# Side-chain replacements in a minibinder for Spiroplasma holo-[acyl-carrier-protein] synthase

Target sequence: MNKIGIDIIEIKRLRNWKKLFKKILHEDEIKIFQKFNTKKRKNEFLAGRWAAKEALMKILNKDITMNLINIGYKNNKPVFLNEGYENYNISISHETKYCVAVAIDLDFKEA

Starting binder, 64 residues: DDDDDDDEDDRLIRLLVEAAAELIDEYAGPNTRFEIVYLASSDLSPKARARLIEALEEFLASRQ

This is the structural model for those sequences.
């Protein structure tokens, strides 16, 4: 059964990112986060990761500690890097005020 | 104020639909069926969240 999950996060909620990013980001994601030069980019990155991880947690119906979820990039697109997450895909979009994340679970295991 | 809220909601709906379409076109194809799992976002009013969920349901139905 294929599942789709959605989260939307207002980017300004992350203006206090110095207290939040270690709770949201995997250690590999922190390396990416720290390379951004502006507060705007840091906030957009945090919002995207938060929204994507919330969307995934909803389709799995599980409380996963967010900083254990590792989102990286393939072909300039966000992907989950965790083992066992191969069937999960995400899209992250931004506009001035909001970040939107959509996650899908393509369950090909049904036999 | 009311018009501004509707314009903002429309922009968010467009972002959501475009994000979903991008994923489905890349990974799933147009005939794939989905169970929609709704997320309550505390950042959106209940009205705006309902409109976004309805837009997603309409989009998925239109691709069947």

The site on the synthase consists mainly of beta strands. The binder's first helix lies across target Ser91, Ser93, Tyr98, Val100, Val102 and Ile104. A loop places binder Phe34 against target Ile4, Ile104 and Leu106, and the binder's strand forms backbone hydrogen bonds with target Asn2 and Ile4. Its second helix reaches target Ile6.

All structures and effects of sequence changes described here come from computational prediction, not measurement. Each round is compared with the baseline, the best design up to that point.

## Round 1

Replacing leucine 23 with tryptophan, glutamate 26 with arginine and leucine 39 with valine is predicted to be deleterious. Binder Leu23 nestles among target residues that include Ile90, Ser91, Val102 and Ala103. Tryptophan loses these and reaches target Leu106, suggesting that it is too bulky to settle in. Arg26 turns a salt bridge with target Lys77 into a pairing of like charges, and the shorter Val39 only grazes target Ile6. The baseline stands.

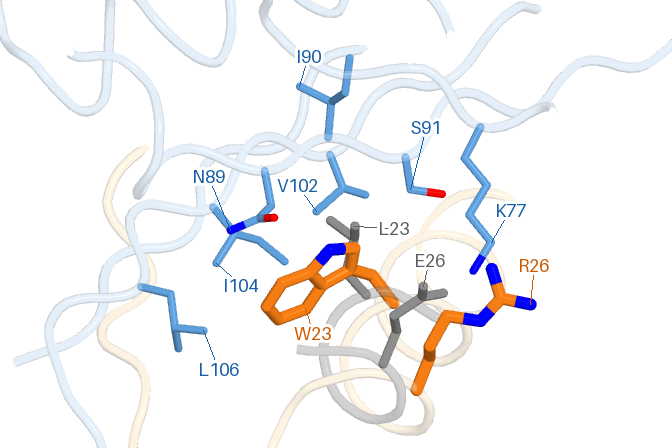
Leucine 23 to tryptophan and glutamate 26 to arginine, with old side chains gray, new ones orange, and target residues including Lys77 and Val102 blue. The close-ups each come from a single predicted structure, whose polar contacts are dashed; only those that persist from model to model count as bonds in the text.

## Round 2

Leucine 23 to methionine, phenylalanine 34 to tryptophan, valine 37 to threonine and leucine 56 to threonine are together predicted to be deleterious, and are dropped. Binder Met23 and Trp34 keep most or all of their predecessors' partners, and Thr37 retains the backbone pairing with target Ile4. Thr56, in the second helix, no longer reaches target Ile6. Reduced nonpolar coverage there may contribute, though no replacement is tested alone.

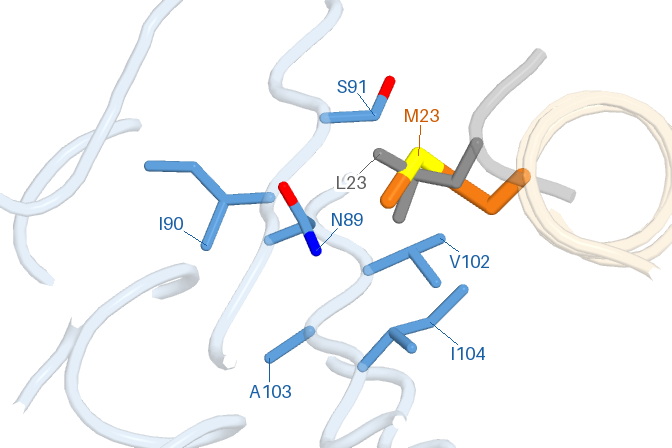
Leucine 23 to methionine, beside target Asn89, Val102 and Ile104.

## Round 3

Glutamate 8 to isoleucine with alanine 20 to glycine is predicted to be strongly deleterious. The variant has no reliable placement on the target, so only the old contacts offer clues. Isoleucine cannot make binder Glu8's salt bridge to target Lys97 or its hydrogen bond to target Tyr98. Glycine removes a methyl group resting on target Val102 and may loosen the first helix. Neither is kept.

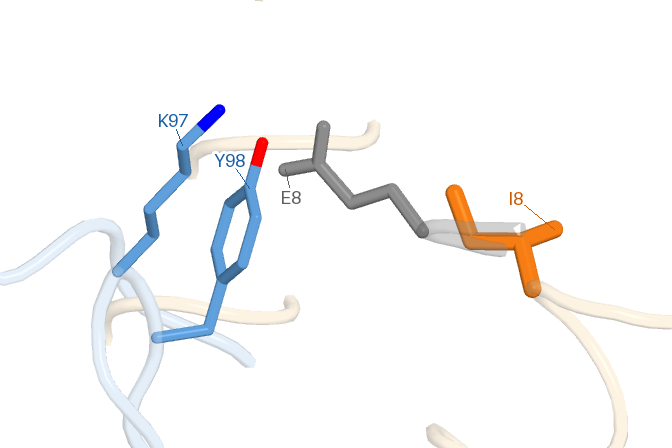
Glutamate 8 to isoleucine, overlaid on the baseline pose near target Lys97 and Tyr98.

## Round 4

The combination of leucine 15 to isoleucine, leucine 23 to lysine, glutamate 26 to isoleucine and glutamate 35 to threonine is predicted to be strongly deleterious and is discarded. How this variant would sit is uncertain. In the old arrangement, binder Lys23 would bring a charge against nonpolar target Val102 and Ile104, while Ile26 would forfeit the salt bridge to target Lys77. Both are plausible costs.

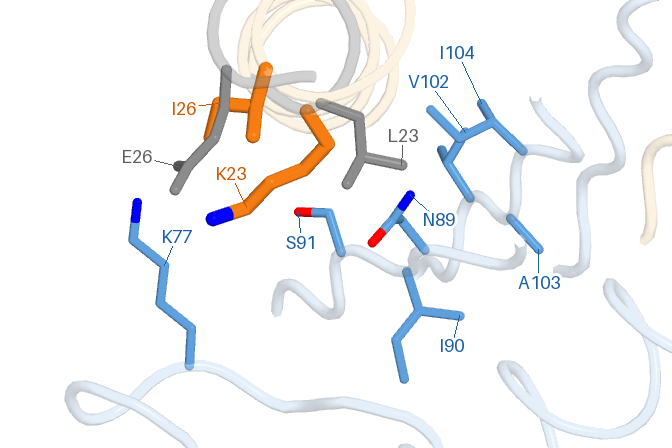
Leucine 23 to lysine and glutamate 26 to isoleucine, overlaid on the baseline pose near target Lys77, Val102 and Ile104.

## Round 5

Alanine 19 to phenylalanine with glutamate 22 to lysine is predicted to be deleterious, leaving the baseline unchanged. In the first helix, binder Ala19 lightly brushes target Ser91, Ser93 and Val102, while Glu22 has no consistent partner. A phenyl ring may overfill the gap at position 19, but the modelled complex is too uncertain to show this.

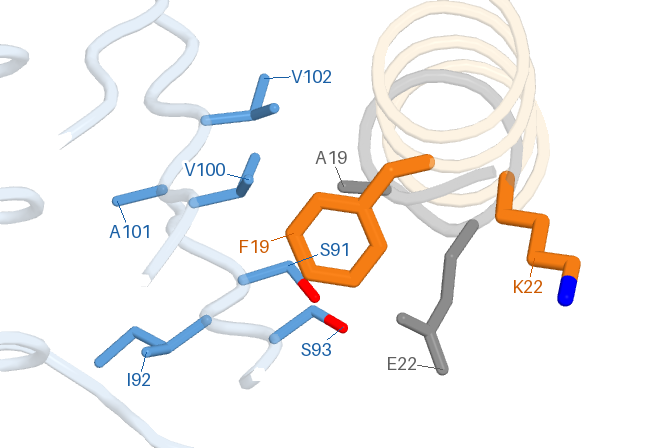
Alanine 19 to phenylalanine and glutamate 22 to lysine, near target Ser91, Ser93 and Val102.

## Round 6

Leucine 12 to isoleucine, leucine 15 to histidine, glutamate 35 to tryptophan and aspartate 43 to histidine are predicted to be strongly deleterious as a set. No dependable arrangement emerges, and none is retained. The original leucines cover target Tyr98 and Val100, and binder Asp43 forms a salt bridge with target Arg13, so nonpolar and charged contacts may both suffer.

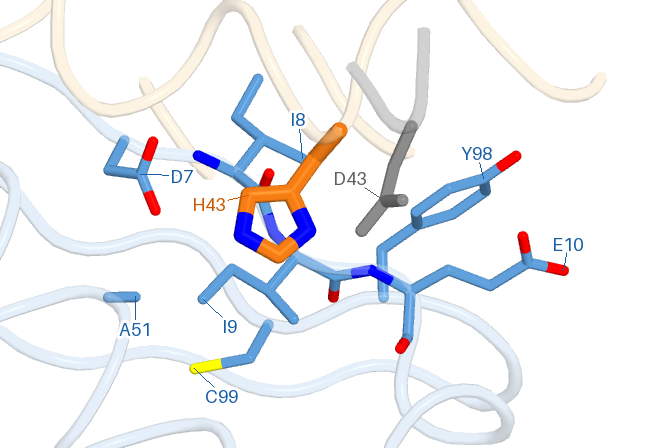
Aspartate 43 to histidine, overlaid on the baseline pose near target Ile8, Glu10 and Tyr98.

## Round 7

Alanine 19 to threonine with leucine 39 to lysine is predicted to be beneficial, and both enter the baseline. Where alanine made only light contact, binder Thr19 fits against target Ser91, Val100 and Val102 and hydrogen bonds to target Ser93. Its methyl and hydroxyl groups appear to match this mixed surface. On the strand, Lys39 trades leucine's contact with target Ile6 for a salt bridge to target Glu54 and contact with target Lys58. Either replacement could supply the gain.

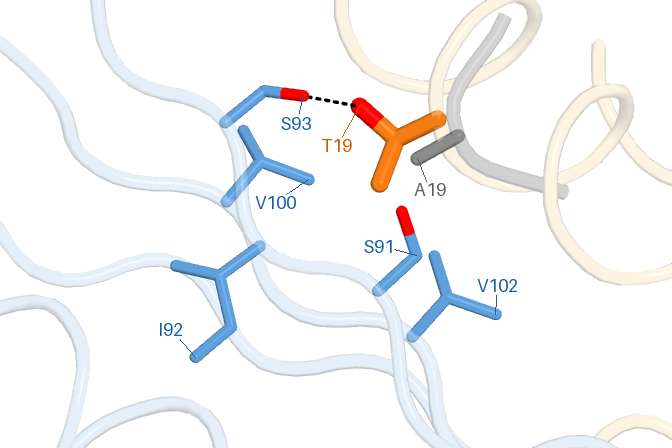
Alanine 19 to threonine, beside target Ser91, Ser93, Val100 and Val102.

## Round 8

Together, leucine 23 to isoleucine, isoleucine 24 to valine, valine 37 to tyrosine and serine 41 to proline are predicted to be beneficial, and all are carried forward. Binder Ile23 keeps leucine's partners, while Val24 draws back from target Ile4. Tyr37 preserves the strand pairing and adds target Lys3 to its contacts with target Lys58 and Ile59. Pro41 exchanges hydrogen bonds to target Asp7 and Arg13 for nonpolar contact with target Ile8. The surface covered by the new rings may outweigh the losses.

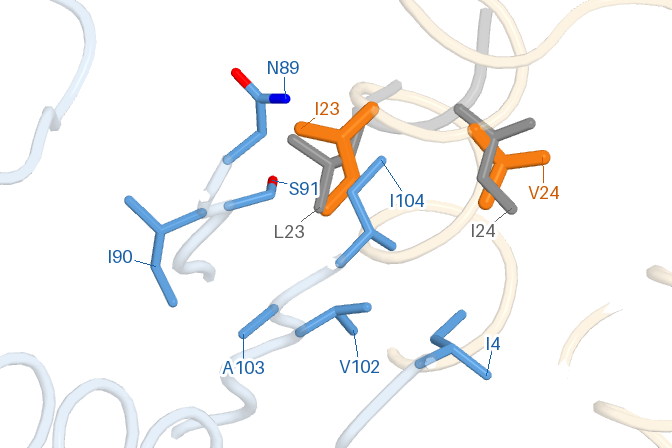
Leucine 23 to isoleucine and isoleucine 24 to valine, near target Ile4, Val102 and Ile104.

## Round 9

Leucine 12 to tyrosine, phenylalanine 34 to aspartate and leucine 56 to lysine are jointly predicted to be strongly deleterious, so the baseline holds. The variant cannot be positioned with confidence. Binder Phe34 normally covers target Ile4, Ile104 and Leu106, and Leu56 meets target Ile6. Charged groups there would probably have to shed water with little compensation.

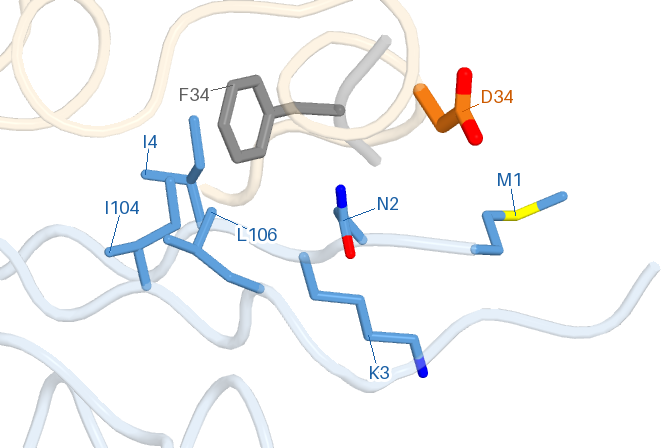
Phenylalanine 34 to aspartate, near target Ile4, Ile104 and Leu106.

## Round 10

Leucine 16 to serine with isoleucine 23 to leucine is predicted to be neutral, and the pair is not adopted. Binder Leu23 meets the same residues as isoleucine. Ser16 gives up leucine's close fit against target Ile6 and Val100, only skimming the surface, while binder Leu12 gains contact with target Ile8. A large side chain at position 16 thus seems dispensable in this setting.

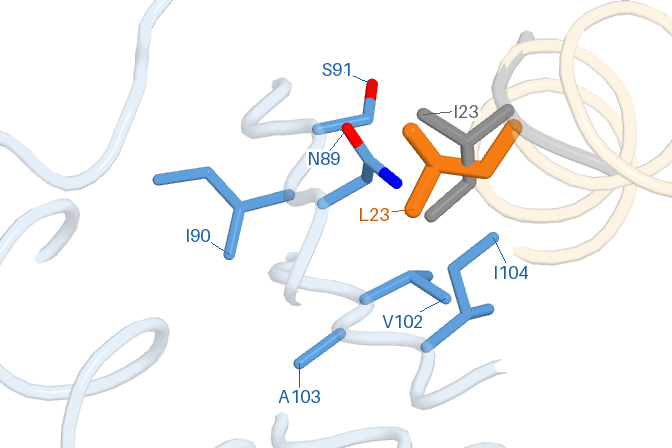
Isoleucine 23 to leucine, beside target Ile90, Val102 and Ile104.

## Round 11

The pairing of leucine 16 to phenylalanine with phenylalanine 34 to valine is predicted to be strongly deleterious and is set aside. The variant's position is unresolved. A ring at binder position 16 could crowd target Ile6 and Val100, and Val34 is probably too short to span target Ile4, Ile104 and Leu106.

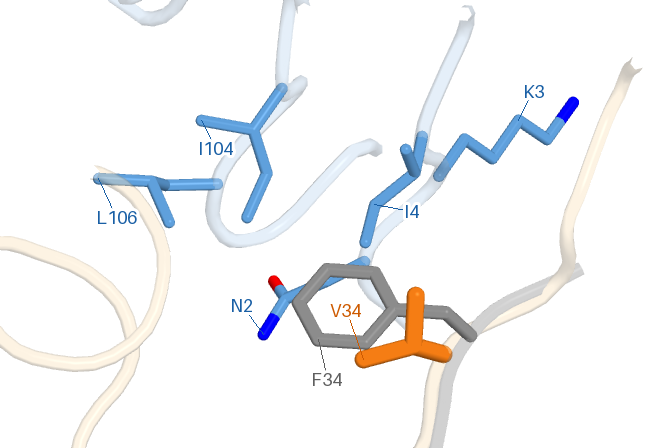
Phenylalanine 34 to valine, near target Ile4, Ile104 and Leu106.

## Round 12

Leucine 16 to tyrosine, tyrosine 37 to serine and aspartate 43 to tyrosine are predicted to be strongly deleterious in combination. Binder Ser37 hydrogen bonds to the backbone of target Lys58, but loses the ring's contacts with target Lys3 and Lys58 and the backbone pairing with target Ile6. Tyr16 keeps leucine's partners and Tyr43 gains hydrogen bonds to target Ile8 and Ile9, so the contacts only partly explain so large a decline. The baseline stays.

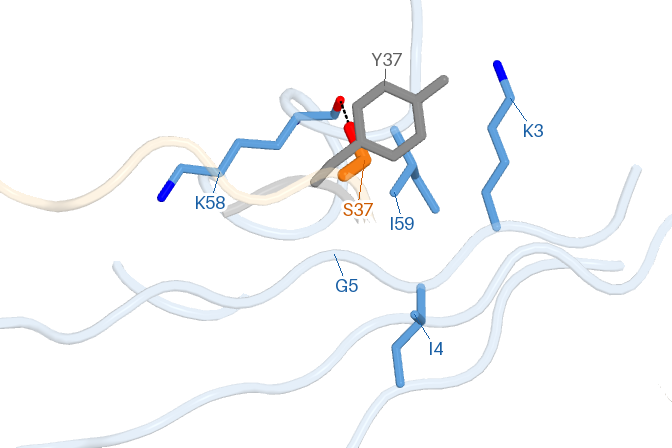
Tyrosine 37 to serine, beside target Lys3, Lys58 and Ile59.

## Round 13

Arginine 33 to lysine, tyrosine 38 to phenylalanine and aspartate 43 to serine are predicted to be beneficial as a group, giving a new baseline. Binder Lys33 keeps the backbone hydrogen bond to target Asn2. Phe38 touches target Ile8 as well as Ile6, a nonpolar setting that may suit a ring without a hydroxyl. Ser43 hydrogen bonds to target Glu10, where aspartate placed like charges together. Relieved repulsion and closer packing may both help.

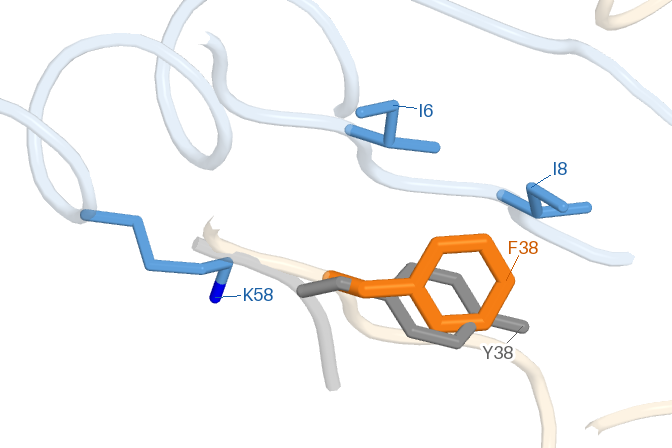
Tyrosine 38 to phenylalanine, near target Ile6, Ile8 and Lys58.

## Round 14

Changing tyrosine 27 to leucine, phenylalanine 34 to leucine and leucine 60 to aspartate is predicted to be strongly deleterious. Binder Leu27 still meets target Asn89, but Leu34 loses target Ile104 and Leu106 and only grazes target Ile4. Asp60 also gives up contact with that isoleucine. Uncovering this nonpolar patch is a likely cost, and nothing is carried forward.

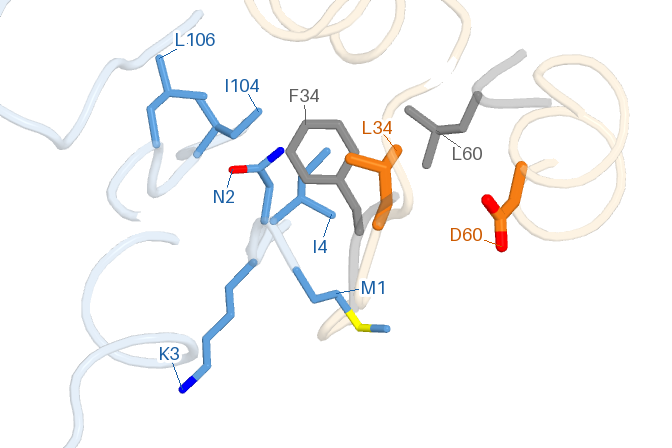
Phenylalanine 34 to leucine and leucine 60 to aspartate, near target Ile4, Ile104 and Leu106.

## Round 15

Arginine 11 to alanine, isoleucine 23 to tyrosine and tyrosine 37 to histidine are together predicted to be strongly deleterious and are not kept. Binder Arg11 has little contact to lose. Tyr23 loses target Ile90, Ser91, Val102 and Ala103, as tryptophan does in round 1, again suggesting a poor fit for large rings. His37 keeps the strand pairing but no longer reaches target Lys3.

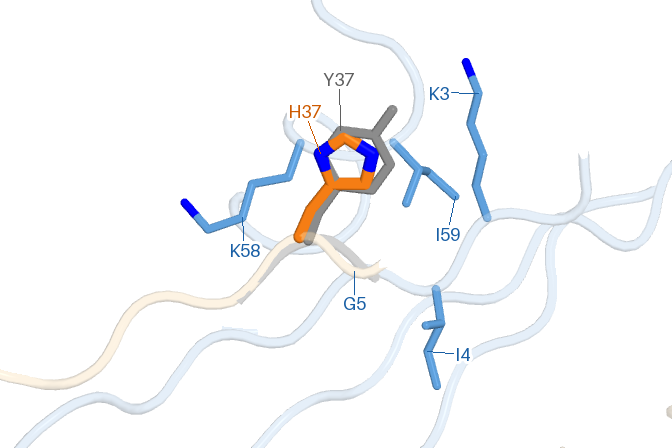
Tyrosine 37 to histidine, beside target Lys3, Lys58 and Ile59.

## Round 16

Leucine 16 to isoleucine with phenylalanine 34 to histidine is predicted to be strongly deleterious. Binder Ile16 shifts from target Ile6 to target Ile8 and Val100. His34 retains target Asn2 and Ile4 but loses target Lys3, Ile104 and Leu106, suggesting that a smaller, more polar ring substitutes poorly for phenylalanine. The baseline is unchanged.

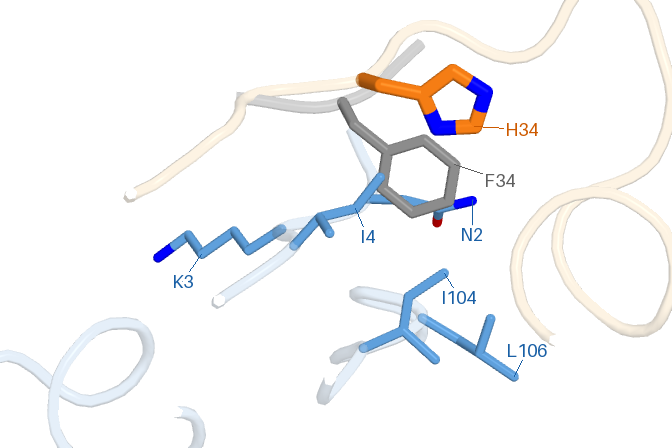
Phenylalanine 34 to histidine, near target Asn2, Ile4, Ile104 and Leu106.

## Round 17

Leucine 16 to glutamate with glutamate 26 to leucine is predicted to be strongly deleterious, and both are dropped. The variant lacks a trustworthy placement. Binder Glu26 is only marginally in contact with target Lys77 in this baseline, whereas Leu16 rests on target Ile6. Burying a charge at position 16 is therefore the likelier cause, though it is not isolated.

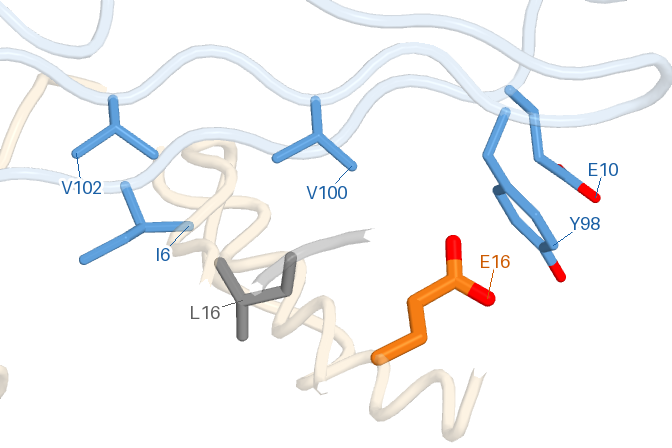
Leucine 16 to glutamate, overlaid on the baseline pose near target Ile6, Glu10 and Val100.

## The final design and what the target favors

The best design is the baseline from round 13, which combines the replacements of rounds 7, 8 and 13. It is predicted to be far better than the start, with a confidently modelled interface.

Final binder: DDDDDDDEDDRLIRLLVETAAEIVDEYAGPNTKFEIYFKAPSSLSPKARARLIEALEEFLASRQ

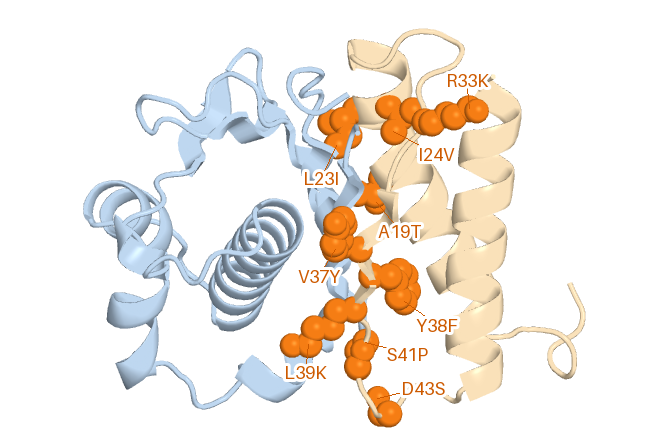
The final complex, with the target pale blue, the binder pale orange and side chains that differ from the start as orange spheres.

Along the binder's first helix, the predictions favor compact side chains matched to the target's sheet: threonine at 19 beside target Ser91 and Ser93, and isoleucine or leucine at 23 against target Val102 and Ile104. They favor phenylalanine at 34, spanning target Ile4, Ile104 and Leu106, with leucines at 56 and 60 covering target Ile6 and Ile4.

The favored strand pairs with the target's backbone through binder positions 35, 37 and 39, and carries tyrosine at 37, phenylalanine at 38 and lysine at 39, although that lysine's salt bridge is absent from the final model. The following loop has proline at 41 and an uncharged hydrogen bond donor at 43, facing target Glu10.

Because every round changes several positions, each preference remains an inference. The predictions argue against large rings at 19 or 23, smaller side chains in place of Tyr37, any of the tested substitutes for Phe34, and charges at binder positions 16, 23, 34, 56 and 60, which face nonpolar parts of the target.